Student: A tryptophan sits on a helix at this site, among small hydrophobic residues. The target is an antibiotic biosynthesis monooxygenase from Hyphomicrobiales: MSVNVIVQFKALAASLSAFQNIMEAVKVDLPKISGCRGVSVMQDLEDPCRYTLVEVWESQVRHAAHVESLVADGTWASIACHLDTQPSTGYFRTL

The starting binder is a nanobody, numbered sequentially along its chain: QVQLQESGGGLVQAGGSLRLSCAASGTTFRILGGGWYRQAPGKERELVAGIASDGVTNYADSVKGRFTISRDNAKNTVYLQMNSLKPEDTAVYYCAVFRRGRSRRGPVDMYWGQGTQVTVSS

In silico complex, binder last:
């Protein structure tokens, strides 16, 4: 059963250009990850430092495994360096 | 609750050096990485240097070759060695550390220090 994953970011204003590049790479690369079915990357109309991602995954376990890989190889810390606040992640099913 | 203790700031002449330390306490946890940031009056806070769990570092162009970020996992401490300091390095320096998230809702938690003043006189 597929799941929706909603991720919310708040980038540092001084890192916005670097973070935009990261989000463009995510838009292209995340759908290529085994278990990911797609992603929508959205930027807030009022605060350009705020991003919301809606990802579709085969399962919560597959998403969690991908996140663990990013933590282990340092990718998540590299992304986190550009953030103003800790990101949020939630799991949702489509009704 | 995680607490960050920043130290090593102060007044220094141009060309001098300072070493900033950021020690994380309050639980037995592994830091995944961290960063040093700075904010000068009237400017946005900016990343100065970051270090990831695998040791990979990232530096702002303005500090490359002069600043070195490092970490001591046994002490849960992140360091910033600042050499060849310039008046334009004057700012409040903040550390942040990242740890493994404790809730199902997020993969990492971020913690910020209170900041330490670095003033570089000409």
């Amino acid at each position: 059963m597929s799941v929706n994953v909603i991720v919310q970011f708040k980038a540092l204003a001084a890192s916005l250009s670097a973070f935009q590049n990261i989000m463009e790479a995510v838009k292209v690369d995340l759908p290529k990850i085994s278990g990911c079915r797609g992603v929508s990357v959205m930027q807030d109309l009022e605060d350009p430092c705020r991003y919301t991602l809606v990802e579709v995954w085969e399962s919560q376990v597959r998403h969690a495994a991908h996140v663990e890989s990013l933590v282990a190889d340092g990718t998540w810390a590299s992304i986190a360096c550009h953030l103003d606040t800790q990101p949020s992640t939630g799991y949702f099913r489509t009704l | 609750q995680v607490q960050l203790q920043e130290s090593g700031g102060g007044l220094v002449q141009a060309g001098g050096s300072l070493r900033l330390s950021c020690a994380a306490s309050g639980t037995t946890f592994r830091i995944l990485g961290g960063g040093w940031y700075r904010q000068a009056p009237g400017k946005e806070r900016e990343l100065v240097a970051g270090i990831a769990s695998d040791g990979v570092t990232n530096y702002a162009d303005s500090v490359k070759g002069r600043f070195t970020i490092s970490r001591d996992n046994a002490k849960n401490t992140v360091y910033l060695q600042m050499n060849s300091l310039k008046p334009e390095d004057t700012a409040v320096y903040y550390c942040a550390v990242f740890r493994r998230g404790r809730s199902r809702r997020g993969p990492v938690d971020m913690y910020w220090g209170q900041g330490t003043q670095v003033t570089v006189s000409s």

Tutor: That is the target's Trp76, which the binder's CDR3 loop lies against. Every structure and binding effect here is a computer prediction, not a measurement. Mutations are always in the binder, and the residues they touch belong to the target. Each candidate is built on the running best and compared with it.

Student: What about Ala52→Tyr + Val108→Ile + Met110→Phe? Ala52 in CDR2 grazes Gly74, Ala77 and Ser78. In CDR3, Val108 rests on Trp76, while Met110 contacts Leu83 and hydrogen-bonds through its backbone to Gln86.

Tutor: The modelled interaction gets much weaker. The nanobody shifts: Tyr52 meets Ala72, Gly74 and Ala77, Ile108 leaves Trp76 for Val67 and Val71, and Phe110 adds Pro87. The extra bulk may not fit the original arrangement.

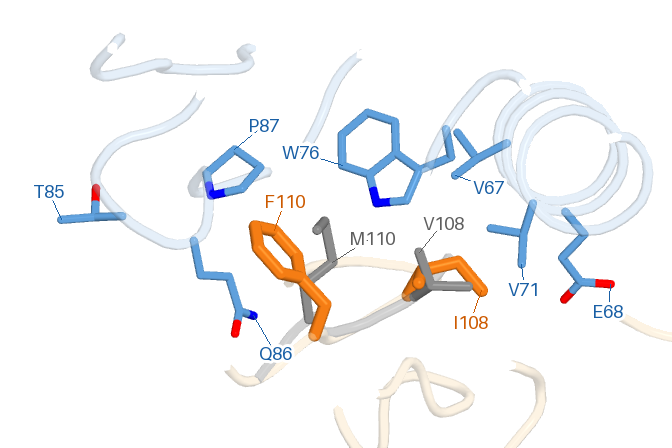
Met110→Phe and Val108→Ile near Val67, Trp76 and Gln86, with the old binder overlaid on the new pose, old side chains gray, new ones orange and target residues blue. Each close-up shows one of several predicted models, with close polar atoms joined by dashes; the text counts only contacts that most of the models share.

Student: And Leu32→Ile + Arg104→Pro + Pro107→Leu + Asp109→Glu? Leu32 in CDR1 touches Val71. In CDR3, Pro107 lies on Val67 and Trp76, Arg104 brushes Thr89 and Tyr91, and Asp109 skims Gln86.

Tutor: This is expected to be a stronger binder and becomes the running best. Ile32 keeps Val71, Leu107 keeps only Val67, and Met110 gains Thr85. Pro104 and Glu109 make only slight contact. Proline may stiffen the loop usefully, but no single mutation can be credited.

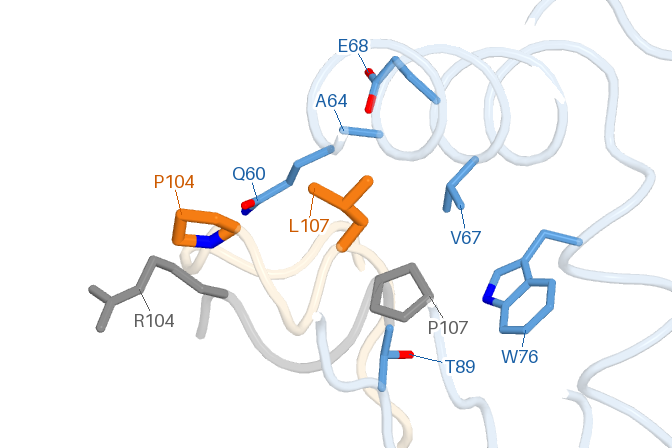
Pro107→Leu and Arg104→Pro with Gln60, Val67, Trp76 and Thr89.

Student: How does Arg100→Leu + Val108→Leu fare? Arg100 in CDR3 forms a salt bridge with Glu68, and Val108 sits on Trp76.

Tutor: The modelled interaction gets stronger, and both mutations are carried forward. Leu100 meets Val71, while Leu108 spans Trp76, Ala80 and Pro87. The binder's Arg30 takes over the Glu68 bridge, Ile32 reaches Trp76 and Pro104 settles on Tyr91, although framework Trp112 loses its hydrogen bond to Asp84. The leucines probably bury more hydrophobic surface while the charge pairing survives.

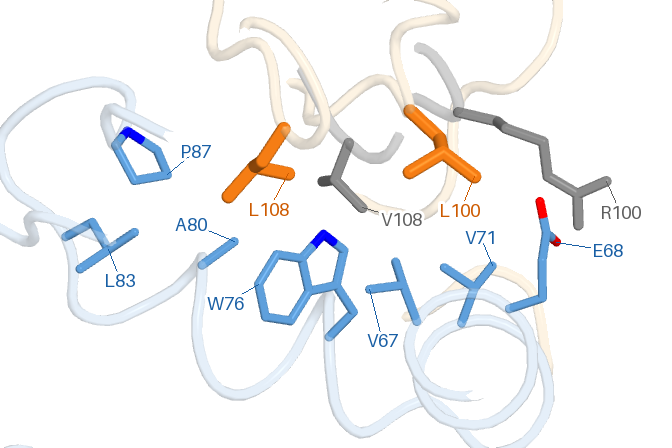
Val108→Leu and Arg100→Leu with Glu68, Val71, Trp76, Ala80 and Pro87.

Student: Consider Asn58→Tyr + Phe98→Trp + Met110→Leu. Asn58 in CDR2 grazes His82, Phe98 in CDR3 covers Ala77, Ala80 and Cys81, and Met110 lies along Leu83, Thr85 and Gln86.

Tutor: A much weaker binder is expected. Tyr58 hydrogen-bonds to the Gly74 backbone, but Trp98 loses Ala77, Leu110 loses Leu83, and the Arg30 bridge goes. Branched leucine may not reach where flexible methionine does.

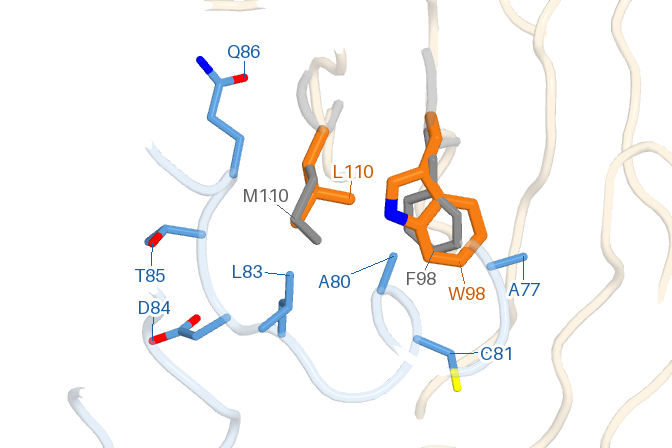
Met110→Leu and Phe98→Trp with Ala77, Ala80, Cys81, Leu83 and Gln86.

Student: What of Ile32→Leu + Leu100→Ile + Met110→Ile? Ile32 touches Val71 and Trp76, Leu100 touches Val71, and Met110 spans Leu83, Thr85 and Gln86.

Tutor: The modelled interaction gets far weaker, with no reliable placement of the nanobody and so no contacts to interpret. All three stay hydrophobic, which suggests that shape matters too.

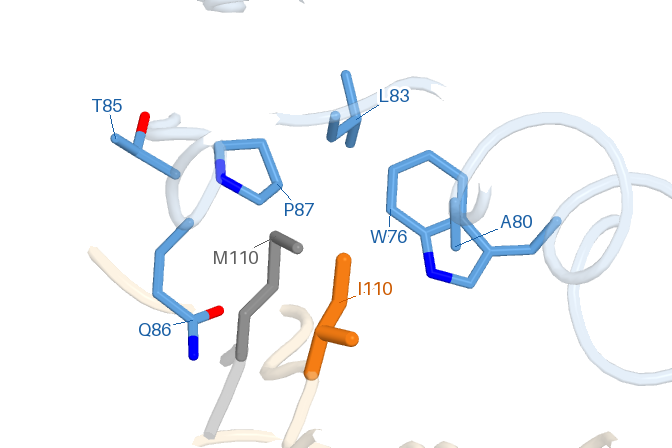
Met110→Ile with Trp76, Leu83, Thr85 and Gln86.

Student: Now Gly50→Ser + Arg105→Lys + Leu107→Ser + Glu109→Asp. Gly50 in CDR2 is just within reach of Cys81, and Arg105 of Thr89. Leu107 now rests on Thr89, and Glu109 on Gln86.

Tutor: This one is expected to be a much weaker binder. Ser107 and Asp109 keep those partners, but the nanobody moves, losing the Arg30 bridge and Ile32's contact with Trp76. Ser50 ends up near Ala77; perhaps a side chain there crowds the helix.

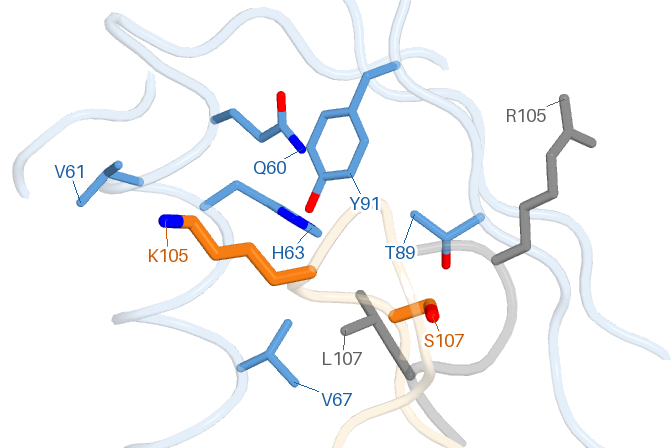
Leu107→Ser and Arg105→Lys with Gln60, Val67, Thr89 and Tyr91.

Student: What happens with Phe98→Trp + Pro104→Glu? Phe98 covers Ala77, Ala80 and Cys81, and Pro104 leans on Tyr91.

Tutor: The modelled interaction gets weaker. Trp98 keeps all three contacts, but Glu104 leaves Tyr91 and only brushes Gln60, and the Arg30 bridge is lost. Proline's ring may suit the aromatic surface better than a carboxylate does, though the tryptophan could also contribute.

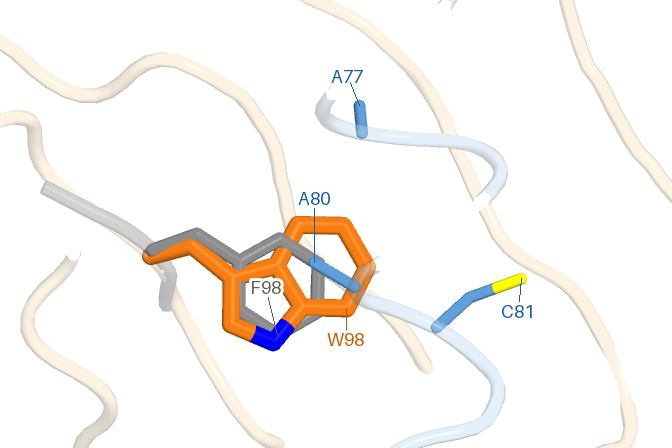
Phe98→Trp with Ala77, Ala80 and Cys81.

Student: And Arg30→Asn + Phe98→Lys + Leu108→Val + Met110→Trp? Arg30 in CDR1 pairs with Glu68, while the others cover Ala80, Trp76 and Leu83, respectively, and their neighbours.

Tutor: Expect a far weaker binder; the prediction finds no convincing complex. Removing a salt bridge, putting charge on a hydrophobic patch and resizing two packed side chains could each be costly.

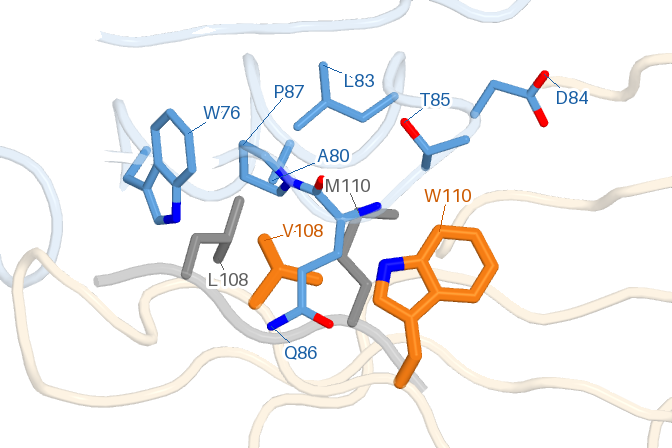
Leu108→Val and Met110→Trp with Trp76, Ala80, Leu83, Gln86 and Pro87.

Student: How about Thr28→Ile + Arg30→Asn + Asp54→Asn + Leu108→Ile? Thr28 in CDR1 has no consistent partner, Arg30 bridges to Glu68, Asp54 in CDR2 skims Ala72, Asp73 and Gly74, and Leu108 touches Trp76, Ala80 and Pro87.

Tutor: The modelled interaction gets weaker, and the nanobody repositions. Ile28 and Asn30 find no lasting partner, and Asn54 only grazes Ala72. Ile108 keeps Trp76 but trades Ala80 and Pro87 for Val67 and a backbone bond to Gln86. The lost bridge and altered branching are plausible causes.

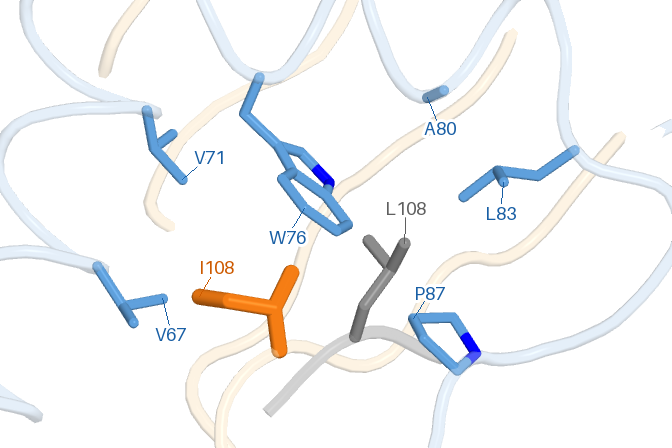
Leu108→Ile with Val67, Trp76, Ala80 and Pro87.

Student: Take Ile32→Phe + Phe98→Tyr + Leu107→Val. Ile32 sits on Val71 and Trp76, Phe98 on Ala77, Ala80 and Cys81, and Leu107 on Thr89.

Tutor: It is expected to be a much weaker binder, without a trustworthy docking arrangement. A ring at 32 might be too large, or the hydroxyl at 98 unwelcome on a nonpolar patch, but these cannot be separated.

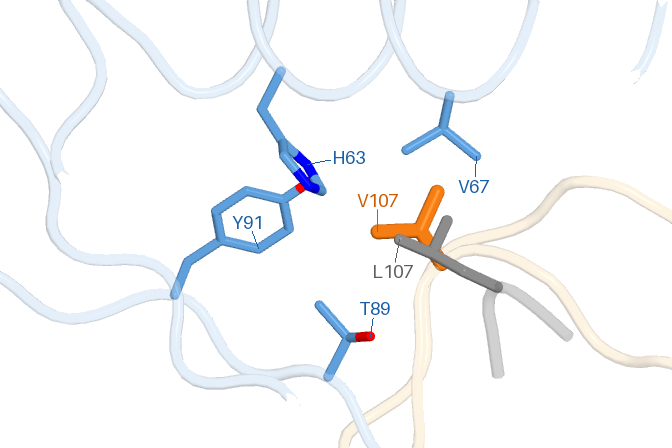
Leu107→Val with His63, Val67, Thr89 and Tyr91.

Student: What does Ile32→Lys + Gly50→His do? Ile32 contacts Val71 and Trp76, and Gly50 lies close to Cys81.

Tutor: The modelled interaction gets much weaker. In a shifted pose, Lys32 pairs with Glu68 in place of Arg30, and His50 presses on Ala77. Framework Tyr37 loses Leu12 and its hydrogen bond to the Cys81 backbone. Swapping salt bridges apparently does not repay the lost hydrophobic packing and the displacement.

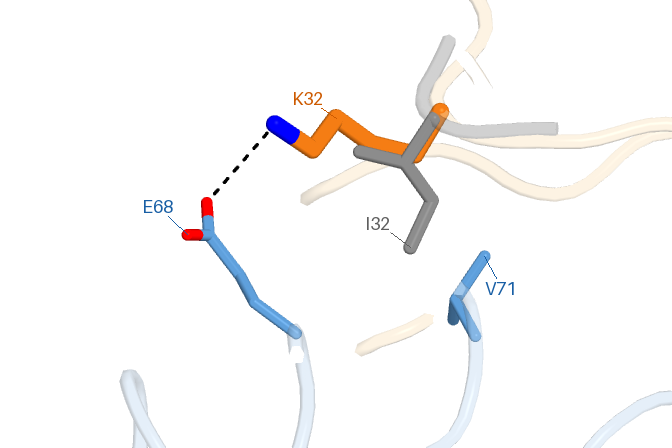
Ile32→Lys with Glu68 and Val71, the old binder overlaid on the new pose.

Student: And Arg30→Gly + Gly34→Ser + Glu109→Asp? Arg30 pairs with Glu68, Gly34 in CDR1 grazes Cys81, and Glu109 rests on Gln86.

Tutor: A weaker binder is expected. Neither Gly30 nor Ser34 holds a contact, the shorter Asp109 hardly reaches Gln86, and Phe98 loses Ala77. The missing salt bridge is probably part of the cost.

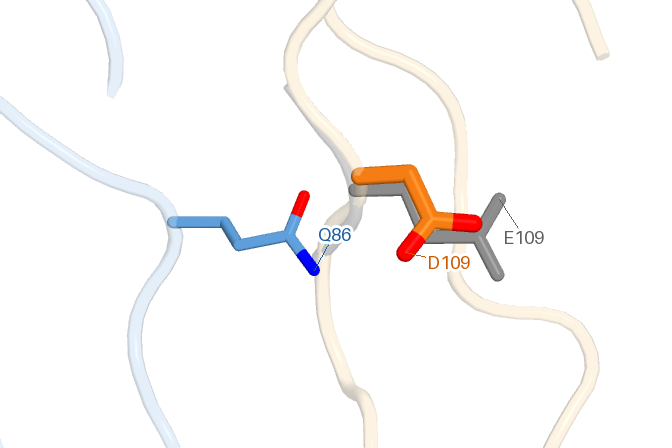
Glu109→Asp beside Gln86.

Student: What about Arg30→Lys + Gly50→Ser, again at the residues facing Glu68 and Cys81?

Tutor: The modelled interaction gets far weaker. Lys30 keeps the charge but finds no stable partner, and Ser50 skims Gly74 and Ala77. The nanobody slides, with Tyr37 moving its hydrogen bond from Cys81 to Ala77. Each replacement of Gly50 has come with a shift, hinting at little room there, though none is isolated.

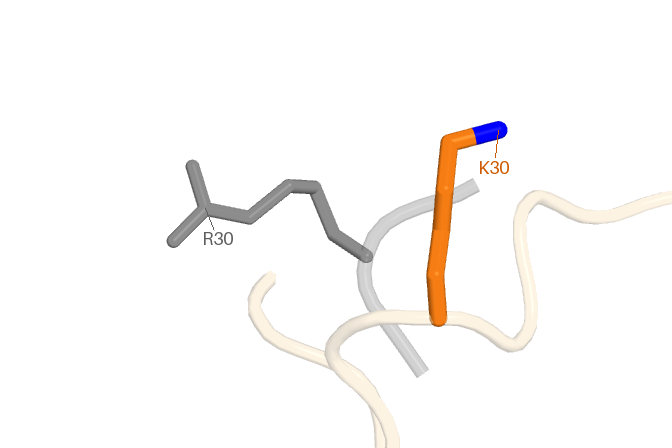
Arg30→Lys, with the old binder overlaid on the new pose and no target residue close enough to draw.

Student: Consider Ile32→Asp + Pro104→Phe + Arg105→Leu + Glu109→Ser. These touch Val71 and Trp76, Tyr91, Thr89 (faintly) and Gln86, respectively.

Tutor: This is expected to be a far weaker binder, and no dependable pose emerges. A carboxylate on a hydrophobic patch near acidic Glu68 is a likely liability, as is removing proline's restraint on the loop.

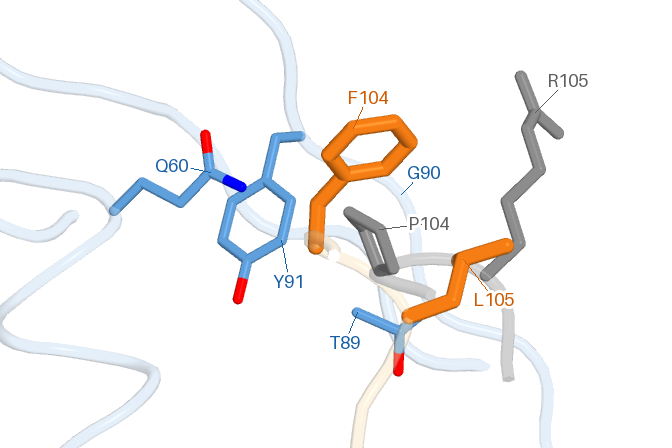
Pro104→Phe and Arg105→Leu with Gln60, Thr89, Gly90 and Tyr91.

Student: How does Gly34→Ala + Asp54→Asn + Val56→Asn fare? Gly34 grazes Cys81, Asp54 skims Ala72, Asp73 and Gly74, and Val56 in CDR2 has no regular contact.

Tutor: The modelled interaction gets stronger, making this the running best. Both asparagines hydrogen-bond to the Asp73 backbone, and Pro104 gains a backbone bond to Thr89. Ala34 still only grazes Cys81, and Phe98 loses Ala77. Amides can donate hydrogen bonds and avoid repelling Asp73, which may explain the gain. Asn54 made no such bond in the earlier, shifted candidate, so context seems to matter.

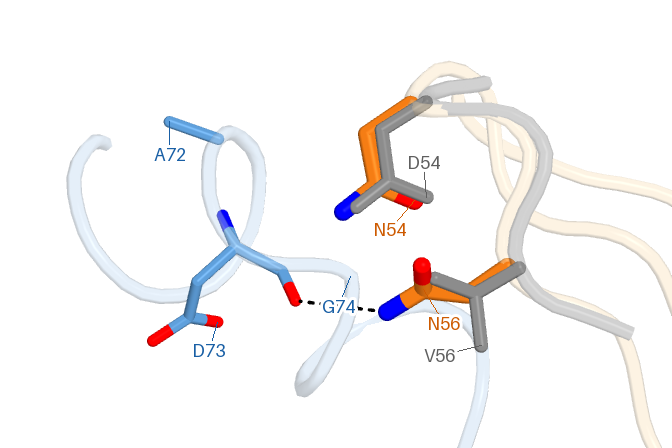
Asp54→Asn and Val56→Asn with Ala72, Asp73 and Gly74.

Student: And Asn54→Asp + Leu100→Ile + Leu108→Phe? Asn54 bonds to Asp73, Leu100 now only brushes Val67, Glu68, Val71 and Trp76, and Leu108 covers Trp76, Ala80 and Pro87.

Tutor: A much weaker binder is expected. Phe108 adds Leu83, but Ile100 loses touch, and both Asp73 bonds disappear, along with the Arg30 bridge and Ile32's contact with Trp76. Charge repulsion at 54 or a ring wedged against Trp76 could be responsible.

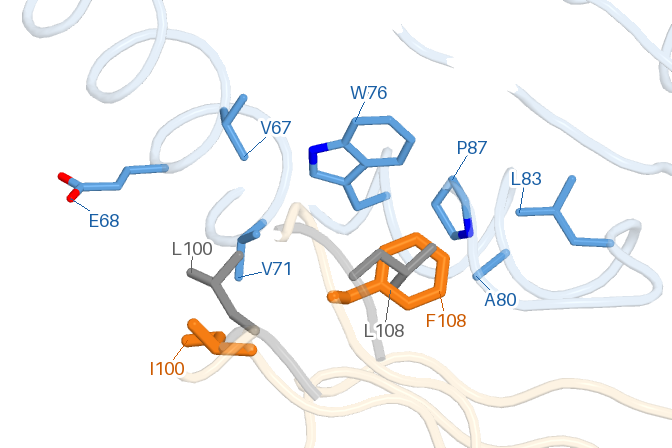
Leu108→Phe and Leu100→Ile with Val71, Trp76, Ala80, Leu83 and Pro87.

Student: Which design comes out best overall?

Tutor: The one that adds Gly34→Ala + Asp54→Asn + Val56→Asn to the second and third candidates' mutations. Its interface is confidently predicted, and it is expected to be a much stronger binder than the start: QVQLQESGGGLVQAGGSLRLSCAASGTTFRIIGAGWYRQAPGKERELVAGIASNGNTNYADSVKGRFTISRDNAKNTVYLQMNSLKPEDTAVYYCAVFRLGRSPRGLLEMYWGQGTQVTVSS

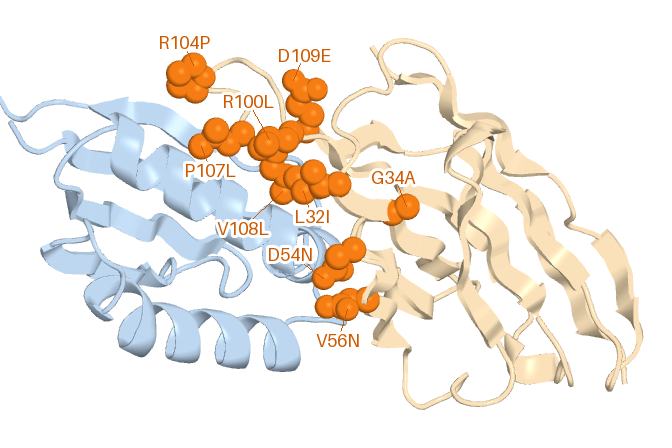
The final complex, target pale blue and binder pale orange, with side chains that differ from the start as orange spheres.

Student: So what does this target want from a binder?

Tutor: The predictions favor a closely fitted hydrophobic centre: Ile32 on Val71 and Trp76, Leu108 across Trp76, Ala80 and Pro87, Phe98 on Ala80 and Cys81, and flexible Met110 along Leu83, Thr85 and Gln86. Framework Tyr37 and Leu47 also cover Cys81, while Pro104 and Leu107 meet the strand at Tyr91 and Thr89. At the rim, they favor Arg30 paired with Glu68, and neutral amides at 54 and 56 for the Asp73 backbone.

They disfavor charge or larger rings in the centre, changed branching at 108 or 110, enlarging Gly50 or Ala52, and losing the Glu68 bridge. Because the mutations come in groups, each preference remains an inference.